Target, a DUF5329 domain-containing protein from Acinetobacter: MKKIYFFFTLALICISASSFAKKMEDDEFHRYLKQNNELGQQYHNDLSVAIVTGDRQAIPNKICAIYKISLEQAKIAKENKHLKNSHQAETLATENINNLEAILTPHQKPITKYCQVTKRTNTD

Starting binder, a 123-residue nanobody: QVQLQESGGGLVQAGSSLRLACAATGSTLLFSPEGWYRQAPGKQRGMVAIIRIGGSTEYADSVKGRFTISRDNAKNTVYLQMNSLKPEDTATYYCHARLSWKLFGQSSRVDYWGQGTQVTVSS

Folding the sequences together gives this model.
Amino acid sequence: MKKIYFFFTLALICISASSFAKKMEDDEFHRYLKQNNELGQQYHNDLSVAIVTGDRQAIPNKICAIYKISLEQAKIAKENKHLKNSHQAETLATENINNLEAILTPHQKPITKYCQVTKRTNTD
Amino acid sequence: QVQLQESGGGLVQAGSSLRLACAATGSTLLFSPEGWYRQAPGKQRGMVAIIRIGGSTEYADSVKGRFTISRDNAKNTVYLQMNSLKPEDTATYYCHARLSWKLFGQSSRVDYWGQGTQVTVSS
Repeated sequence: MKKIYFFFTLALICISASSFAKKMEDDEFHRYLKQNNELGQQYHNDLSVAIVTGDRQAIPNKICAIYKISLEQAKIAKENKHLKNSHQAETLATENINNLEAILTPHQKPITKYCQVTKRTNTD
Repeated sequence: QVQLQESGGGLVQAGSSLRLACAATGSTLLFSPEGWYRQAPGKQRGMVAIIRIGGSTEYADSVKGRFTISRDNAKNTVYLQMNSLKPEDTATYYCHARLSWKLFGQSSRVDYWGQGTQVTVSS
């Protein structure tokens, strides 16, 4: 008994090596920072409304949305240290994370665990 | 829902003491009661005393030396010790708390007020 049928050894492994720690151009990085700032201000406005209205489900969702885009900005800025504004962008991202941490209760800290717990929102 | 609950008001004679307390409940985020304000009938609400997170205090001139604000971090409660009370101290006393933060270069804050506790000082 021998199953010598179609060996689909398509070696798709070669594609995974596209780890461009991608050097961005100045205009590309500027557009990213502008877009990230606009999204962040929208999330910040949403968080403010949730706090004022006492919306217990929206508060952690918006805190963690801001946390995620701030982590992403810090990573991208760190990968593009050759650009003029990369240090400032990394600093702002770190300030956002620290300022989010500062409004958590001691029981809710650290934010890394707080947002890990709140990631599991299901949407129907 | 955040609530500030004041207690300790009442009717007393001039020269007496009272101690007000304000406790915060129902918050899902970190904030604390920070200060006391008062409003007499027909007057604007005015600052009486503030205690900042670092412990520094500020008082209205009319109460300096007579009133003391303090905080019990374990109880999340702020107190106002009122000594040598005068008829001019008659007012509704309101507890105030603030949550402030800054994200993406934008500052935000929320202010919370208690329902008030009456202090009446008779001659």

The site is mostly helical. The binder's CDR3 lies against target helix residues including H44, S48, I66 and N96, while CDR1 reaches target I51, I59, I103 and the loop residues R56, T105 and Q108. Numbering is sequential along each chain, not by an antibody scheme, and all mutations are in the binder. Structures and outcomes are model predictions, so experiments might show different effects on binding.

## Mutant 1: L29G, L99N

In CDR1, L29 packs against target I51 and I59; in CDR3, L99 rests on target I51 and I103. The mutant ranks far worse than the starting design, which remains the running best. No reliable pose emerges. Stripping both leucines from this hydrophobic patch is probably too costly, though their shares cannot be separated.

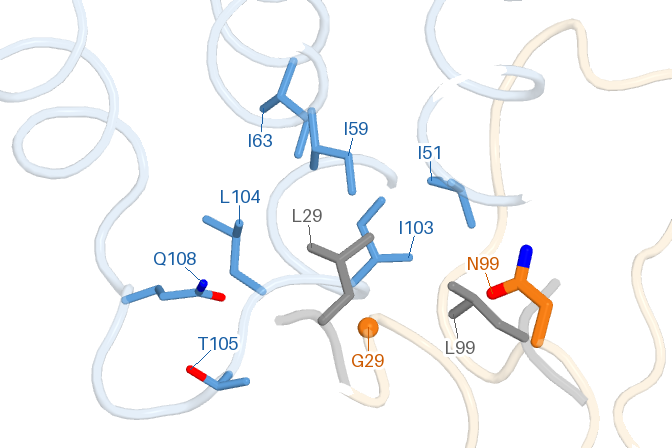
L29G and L99N (old side chains gray, new orange) are overlaid on the earlier pose near target I51, I59 and I103 (blue). Dashes in these pictures mark polar contacts in a single prediction; the description keeps to bonds found in a majority of the models.

## Mutant 2: L30A

L30 in CDR1 forms a backbone-to-backbone hydrogen bond with target I103 and packs against target I103 and T105. The mutant outperforms the start in silico and becomes the running best. Alanine keeps the bond without the packing, while binder T28 gains a backbone bond to target T105 and binder W101 reaches target I103. A smaller side chain may let CDR1 settle closer to the target's backbone.

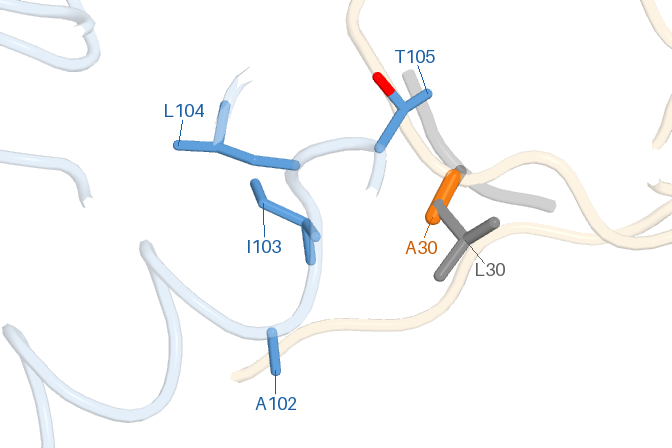
L30A is shown beside target A102, I103, L104 and T105.

## Mutant 3: G26Y, L103Y, Y112L

G26 in CDR1 has no stable contact. In CDR3, L103 sits among target H44, I66, N96 and L100, its backbone bonded to H44, and Y112 hydrogen-bonds to the backbone of target I51. The set scores below the running best and is dropped. Y26 finds target R56, but L112 only grazes I51, and Y103 moves toward target G40 and Q41, losing L100 and the H44 bond. The lost bonds may outweigh the added packing.

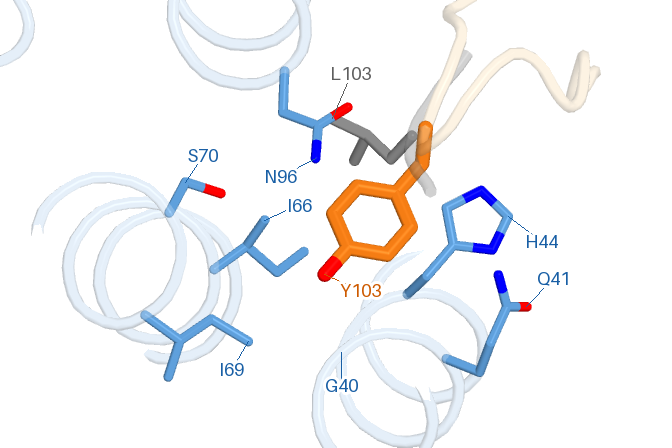
L103Y is shown among target G40, Q41, H44, I66 and N96.

## Mutant 4: T28D

T28 in CDR1 pairs its backbone with that of target T105 and leans on target Q108. The mutation is expected to hurt badly and is not kept. D28 loses both contacts and merely brushes target H107, suggesting that this part of CDR1 slips out of place.

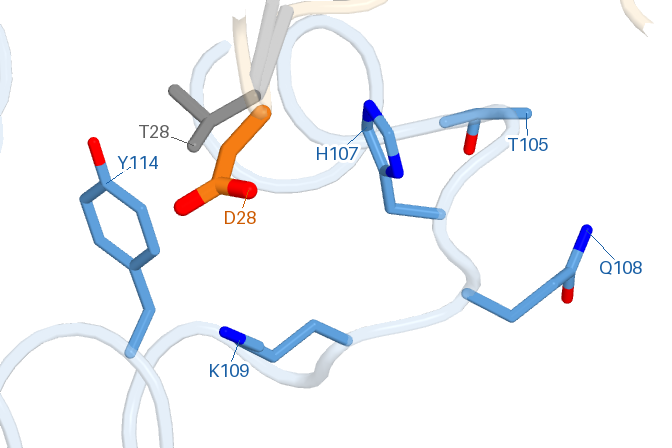
T28D is shown near target T105, H107 and Q108.

## Mutant 5: T28D, I53R

T28, which touches target T105 and Q108, again becomes aspartate, now alongside a mutation of I53, a CDR2 residue with no lasting contact. This mutant ranks better and becomes the running best. D28 retains the T105 backbone pairing and hydrogen-bonds to target Q108 and Y114, polar partners suited to a carboxylate. I53R is the only difference from mutant 4, yet R53 makes no steady contact, so the contacts do not explain its effect.

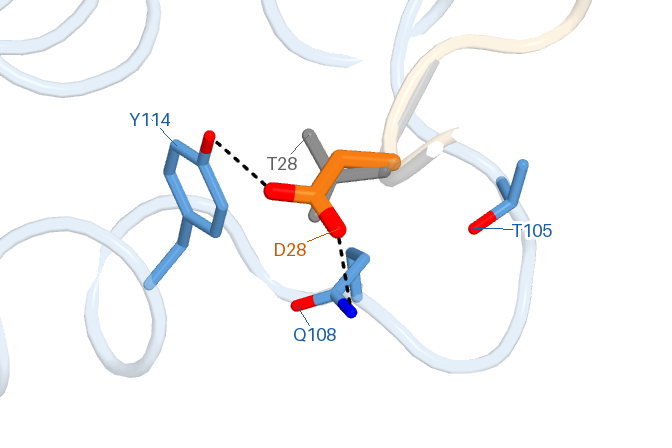
T28D is shown with target T105, Q108 and Y114.

## Mutant 6: L103H, G105W

L103 occupies its niche among target H44, I66, N96 and L100, while G105, also in CDR3, touches nothing consistently. The pair underperforms the running best by a wide margin in silico and is discarded. The pose shifts: H103 bonds to target N37 and Q73, W105 lies on target H30, L33, K34 and N37, and binder D28 loses its bonds to target T105 and Q108. The new contacts apparently cannot replace the original seating.

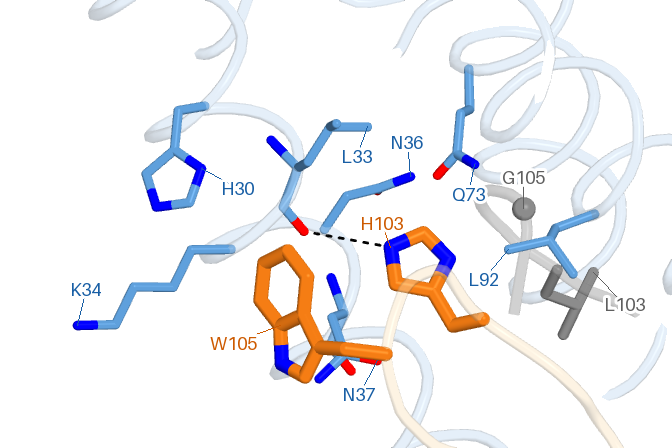
L103H and G105W are shown near target L33, K34, N37 and Q73, with the old binder overlaid on the new pose.

## Mutant 7: D28L

Binder D28 hydrogen-bonds to target T105, Q108 and Y114. The mutant ranks worse, so aspartate stays. Leucine only skims target I59, T105 and Q108, and its side chain cannot hydrogen-bond, which likely makes it a poor match for these polar neighbors.

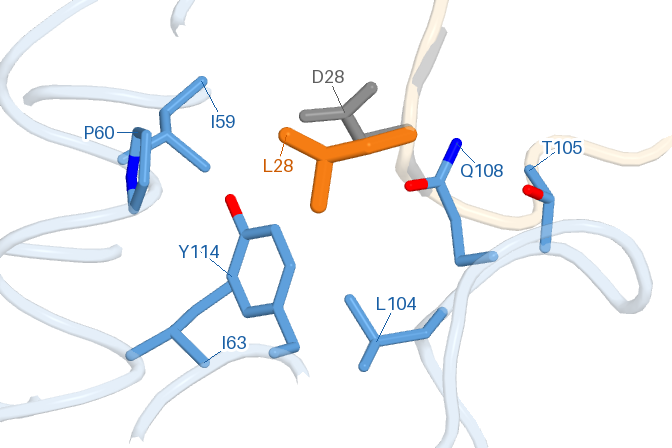
D28L is shown near target I59, T105, Q108 and Y114.

## Mutant 8: W101S, F104H

In CDR3, W101 hydrogen-bonds to target H44 and covers H44, S48, I51 and I103. Binder F104 packs against target G40, I66 and I69, with backbone bonds to Q41 and N96. The mutant scores far below the running best and is dropped. It has no dependable pose, plausibly because smaller, more polar side chains bury much less surface. Either mutation could be responsible.

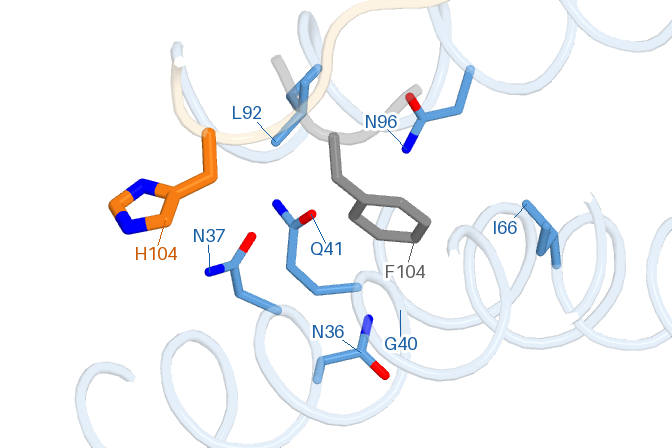
F104H is overlaid on the earlier pose near target N37, G40, I66 and N96.

## Mutant 9: L29T, F31P

L29 rests on target I51 and I59, and F31, also in CDR1, just grazes I51. The mutant ranks about level with the running best and is not adopted. T29 packs against target I103 instead, P31 makes no stable contact, and binder L99 regains target I51. This repacking may make up for the missing leucine.

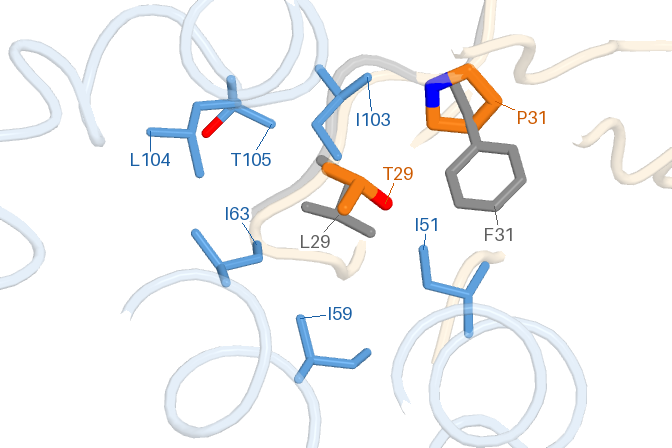
L29T and F31P are shown near target I51, I59 and I103.

## Mutant 10: D28T, L99I

D28 bonds to target T105, Q108 and Y114, and binder L99 packs against target I103. Together the mutations are expected to hurt, and neither is kept. T28 touches target R56 and makes a backbone bond to Q108 but loses T105 and Y114, while I99 falls out of contact. Either loss could explain the decline.

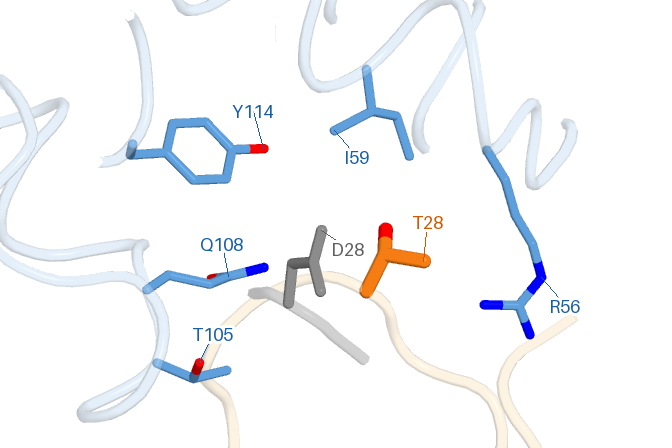
D28T is shown with target R56, T105, Q108 and Y114.

## Mutant 11: F104Y

Binder F104 lies against target G40, I66 and I69. The mutation is expected to make little difference, and phenylalanine stays. Y104 packs against target N37, G40, Q41, I66 and N96 and keeps the backbone bond to N96. Its hydroxyl finds no partner, so it seems to act as just another ring.

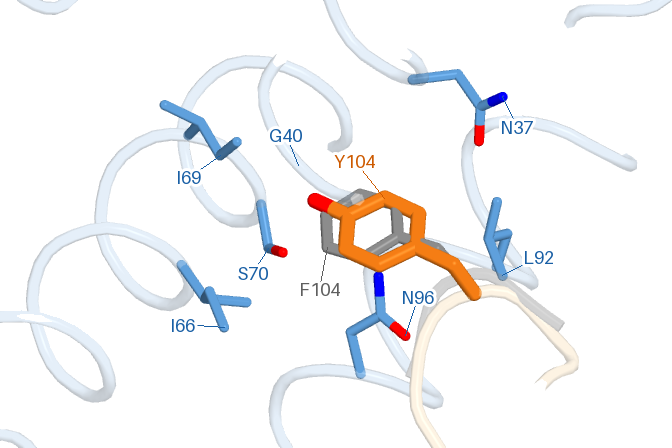
F104Y is shown among target N37, G40, I66 and N96.

## Mutant 12: L99R

Binder L99 touches target I103. The mutant underperforms the running best in silico and is set aside. R99 still packs there and adds a hydrogen bond to the backbone of target A102. That bond may not repay the cost of placing a charge beside a hydrophobic patch.

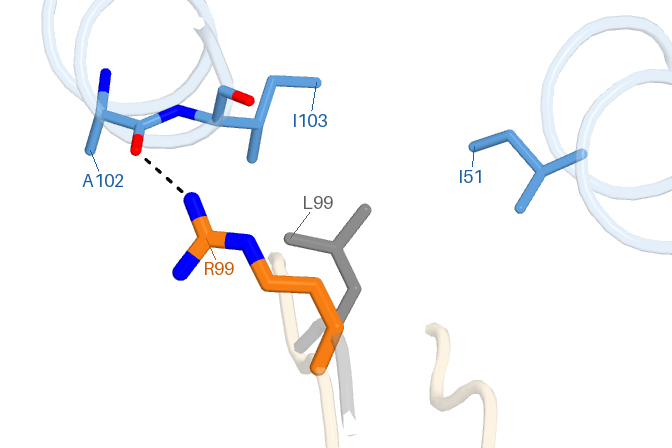
L99R is shown near target I51, A102 and I103.

## Mutant 13: S100G, F104W

In CDR3, S100 lightly touches target I103, and F104 packs against target G40, I66 and I69. The mutant scores about even with the running best, which stands. G100 remains marginal. W104 extends to target Q73 and L92 and hydrogen-bonds to the backbone of G40, while binder W101 loses target I103. There appears to be room for a larger ring, with no net gain in this pairing.

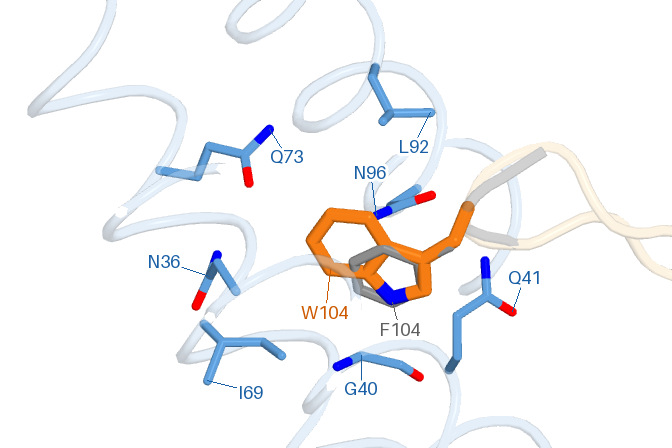
F104W is shown among target G40, I69, Q73, L92 and N96.

## Mutant 14: L29E

Binder L29 packs against target I51 and I59. The mutant ranks far worse and is discarded. E29 keeps only I59, and neighboring D28 loses its bonds to target T105 and Q108. A carboxylate among isoleucines is probably costly to bury and may unsettle CDR1.

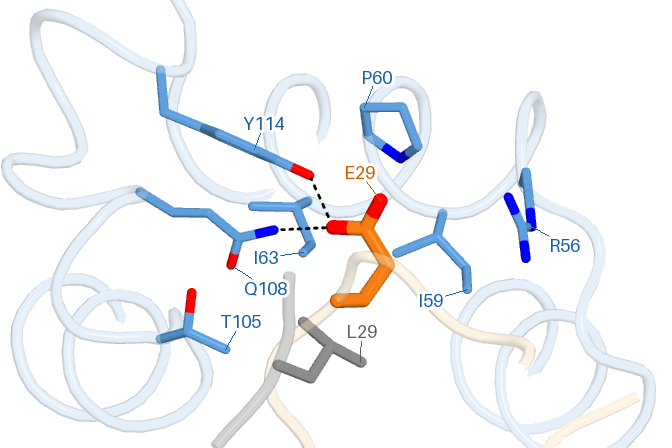
L29E is shown near target R56, I59, I63 and T105.

## Mutant 15: P33I, E34M, Q106R

P33 and E34 in CDR1 have no steady contacts, and Q106 in CDR3 leans on target H44. The mutant scores above the running best and replaces it. R106 keeps H44 and adds hydrogen bonds to target Q41 and N45, whose amides suit arginine's long reach and hydrogen-bond donors. Binder D28 trades its T105 backbone pairing and Q108 contacts for a salt bridge with target R56. R106 is a plausible contributor, but I33 and M34, though still out of contact, could help by shaping the binder.

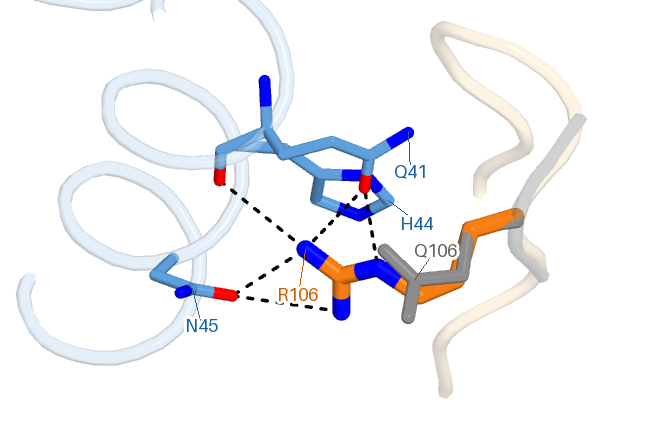
Q106R is shown with target Q41, H44 and N45.

## Mutant 16: S27N, L29I, R53Y

In CDR1, S27 brushes target R56, and L29 packs against target I51, I59 and I103. R53 in CDR2 now rests on target A102 and bonds to its backbone. The set is expected to hurt substantially and is not kept. The pose shifts, none of the new residues holds a contact, and binder A30 loses its backbone bond to target I103. CDR1 seems to disengage, though no single mutation can be blamed.

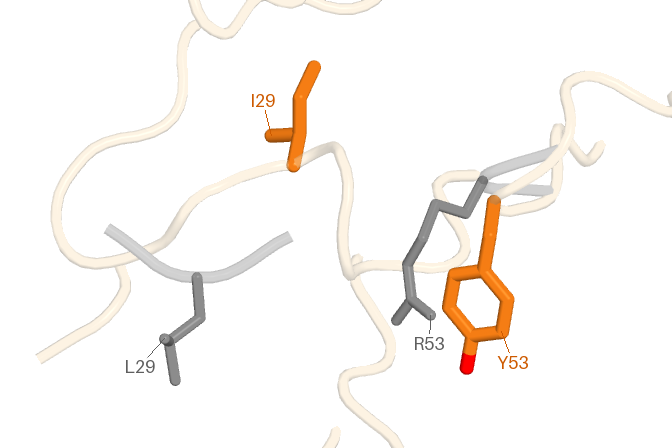
L29I and R53Y are shown with the old binder overlaid on the new pose and no target residue close enough to draw.

## What this target wants

The overall best is mutant 15: QVQLQESGGGLVQAGSSLRLACAATGSDLAFSIMGWYRQAPGKQRGMVAIIRRGGSTEYADSVKGRFTISRDNAKNTVYLQMNSLKPEDTATYYCHARLSWKLFGRSSRVDYWGQGTQVTVSS

It carries T28D, L30A, P33I, E34M, I53R and Q106R, ranks far better than the start, and has a confidently predicted interface.

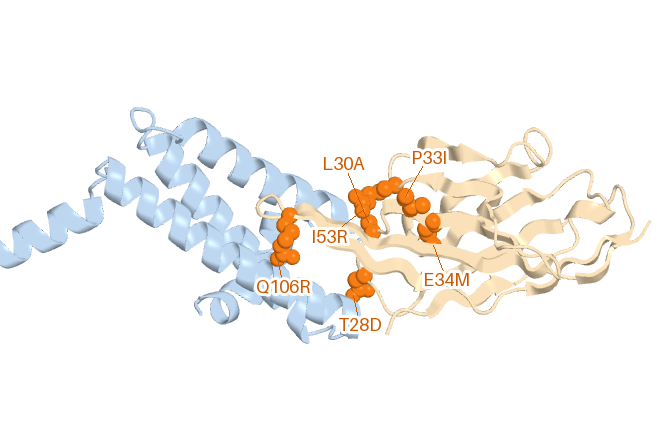
The final complex shows the target in pale blue, the binder in pale orange, and side chains that differ from the start as orange spheres.

In CDR3, the predictions favor W101 across target H44, S48 and I51, and L103 among target H44, I66, N96 and L100, although both were only changed alongside other residues. Binder position 104, beside target G40, accepts phenylalanine, tyrosine or tryptophan. Leucine suits binder position 99, and the best design uses arginine at 106 to reach target Q41 and N45.

In CDR1, they favor a small residue at 30, keeping its backbone bond to target I103, and an uncharged one at 29, where leucine fits and threonine is tolerated together with F31P. Aspartate at 28 is favored only in designs that also carry R53 in CDR2.

The predictions argue against a charge at binder position 29 or 99, leucine at 28, and shrinking both 29 and 99 or both 101 and 104. Bulky additions that win new contacts while displacing existing ones also fare poorly.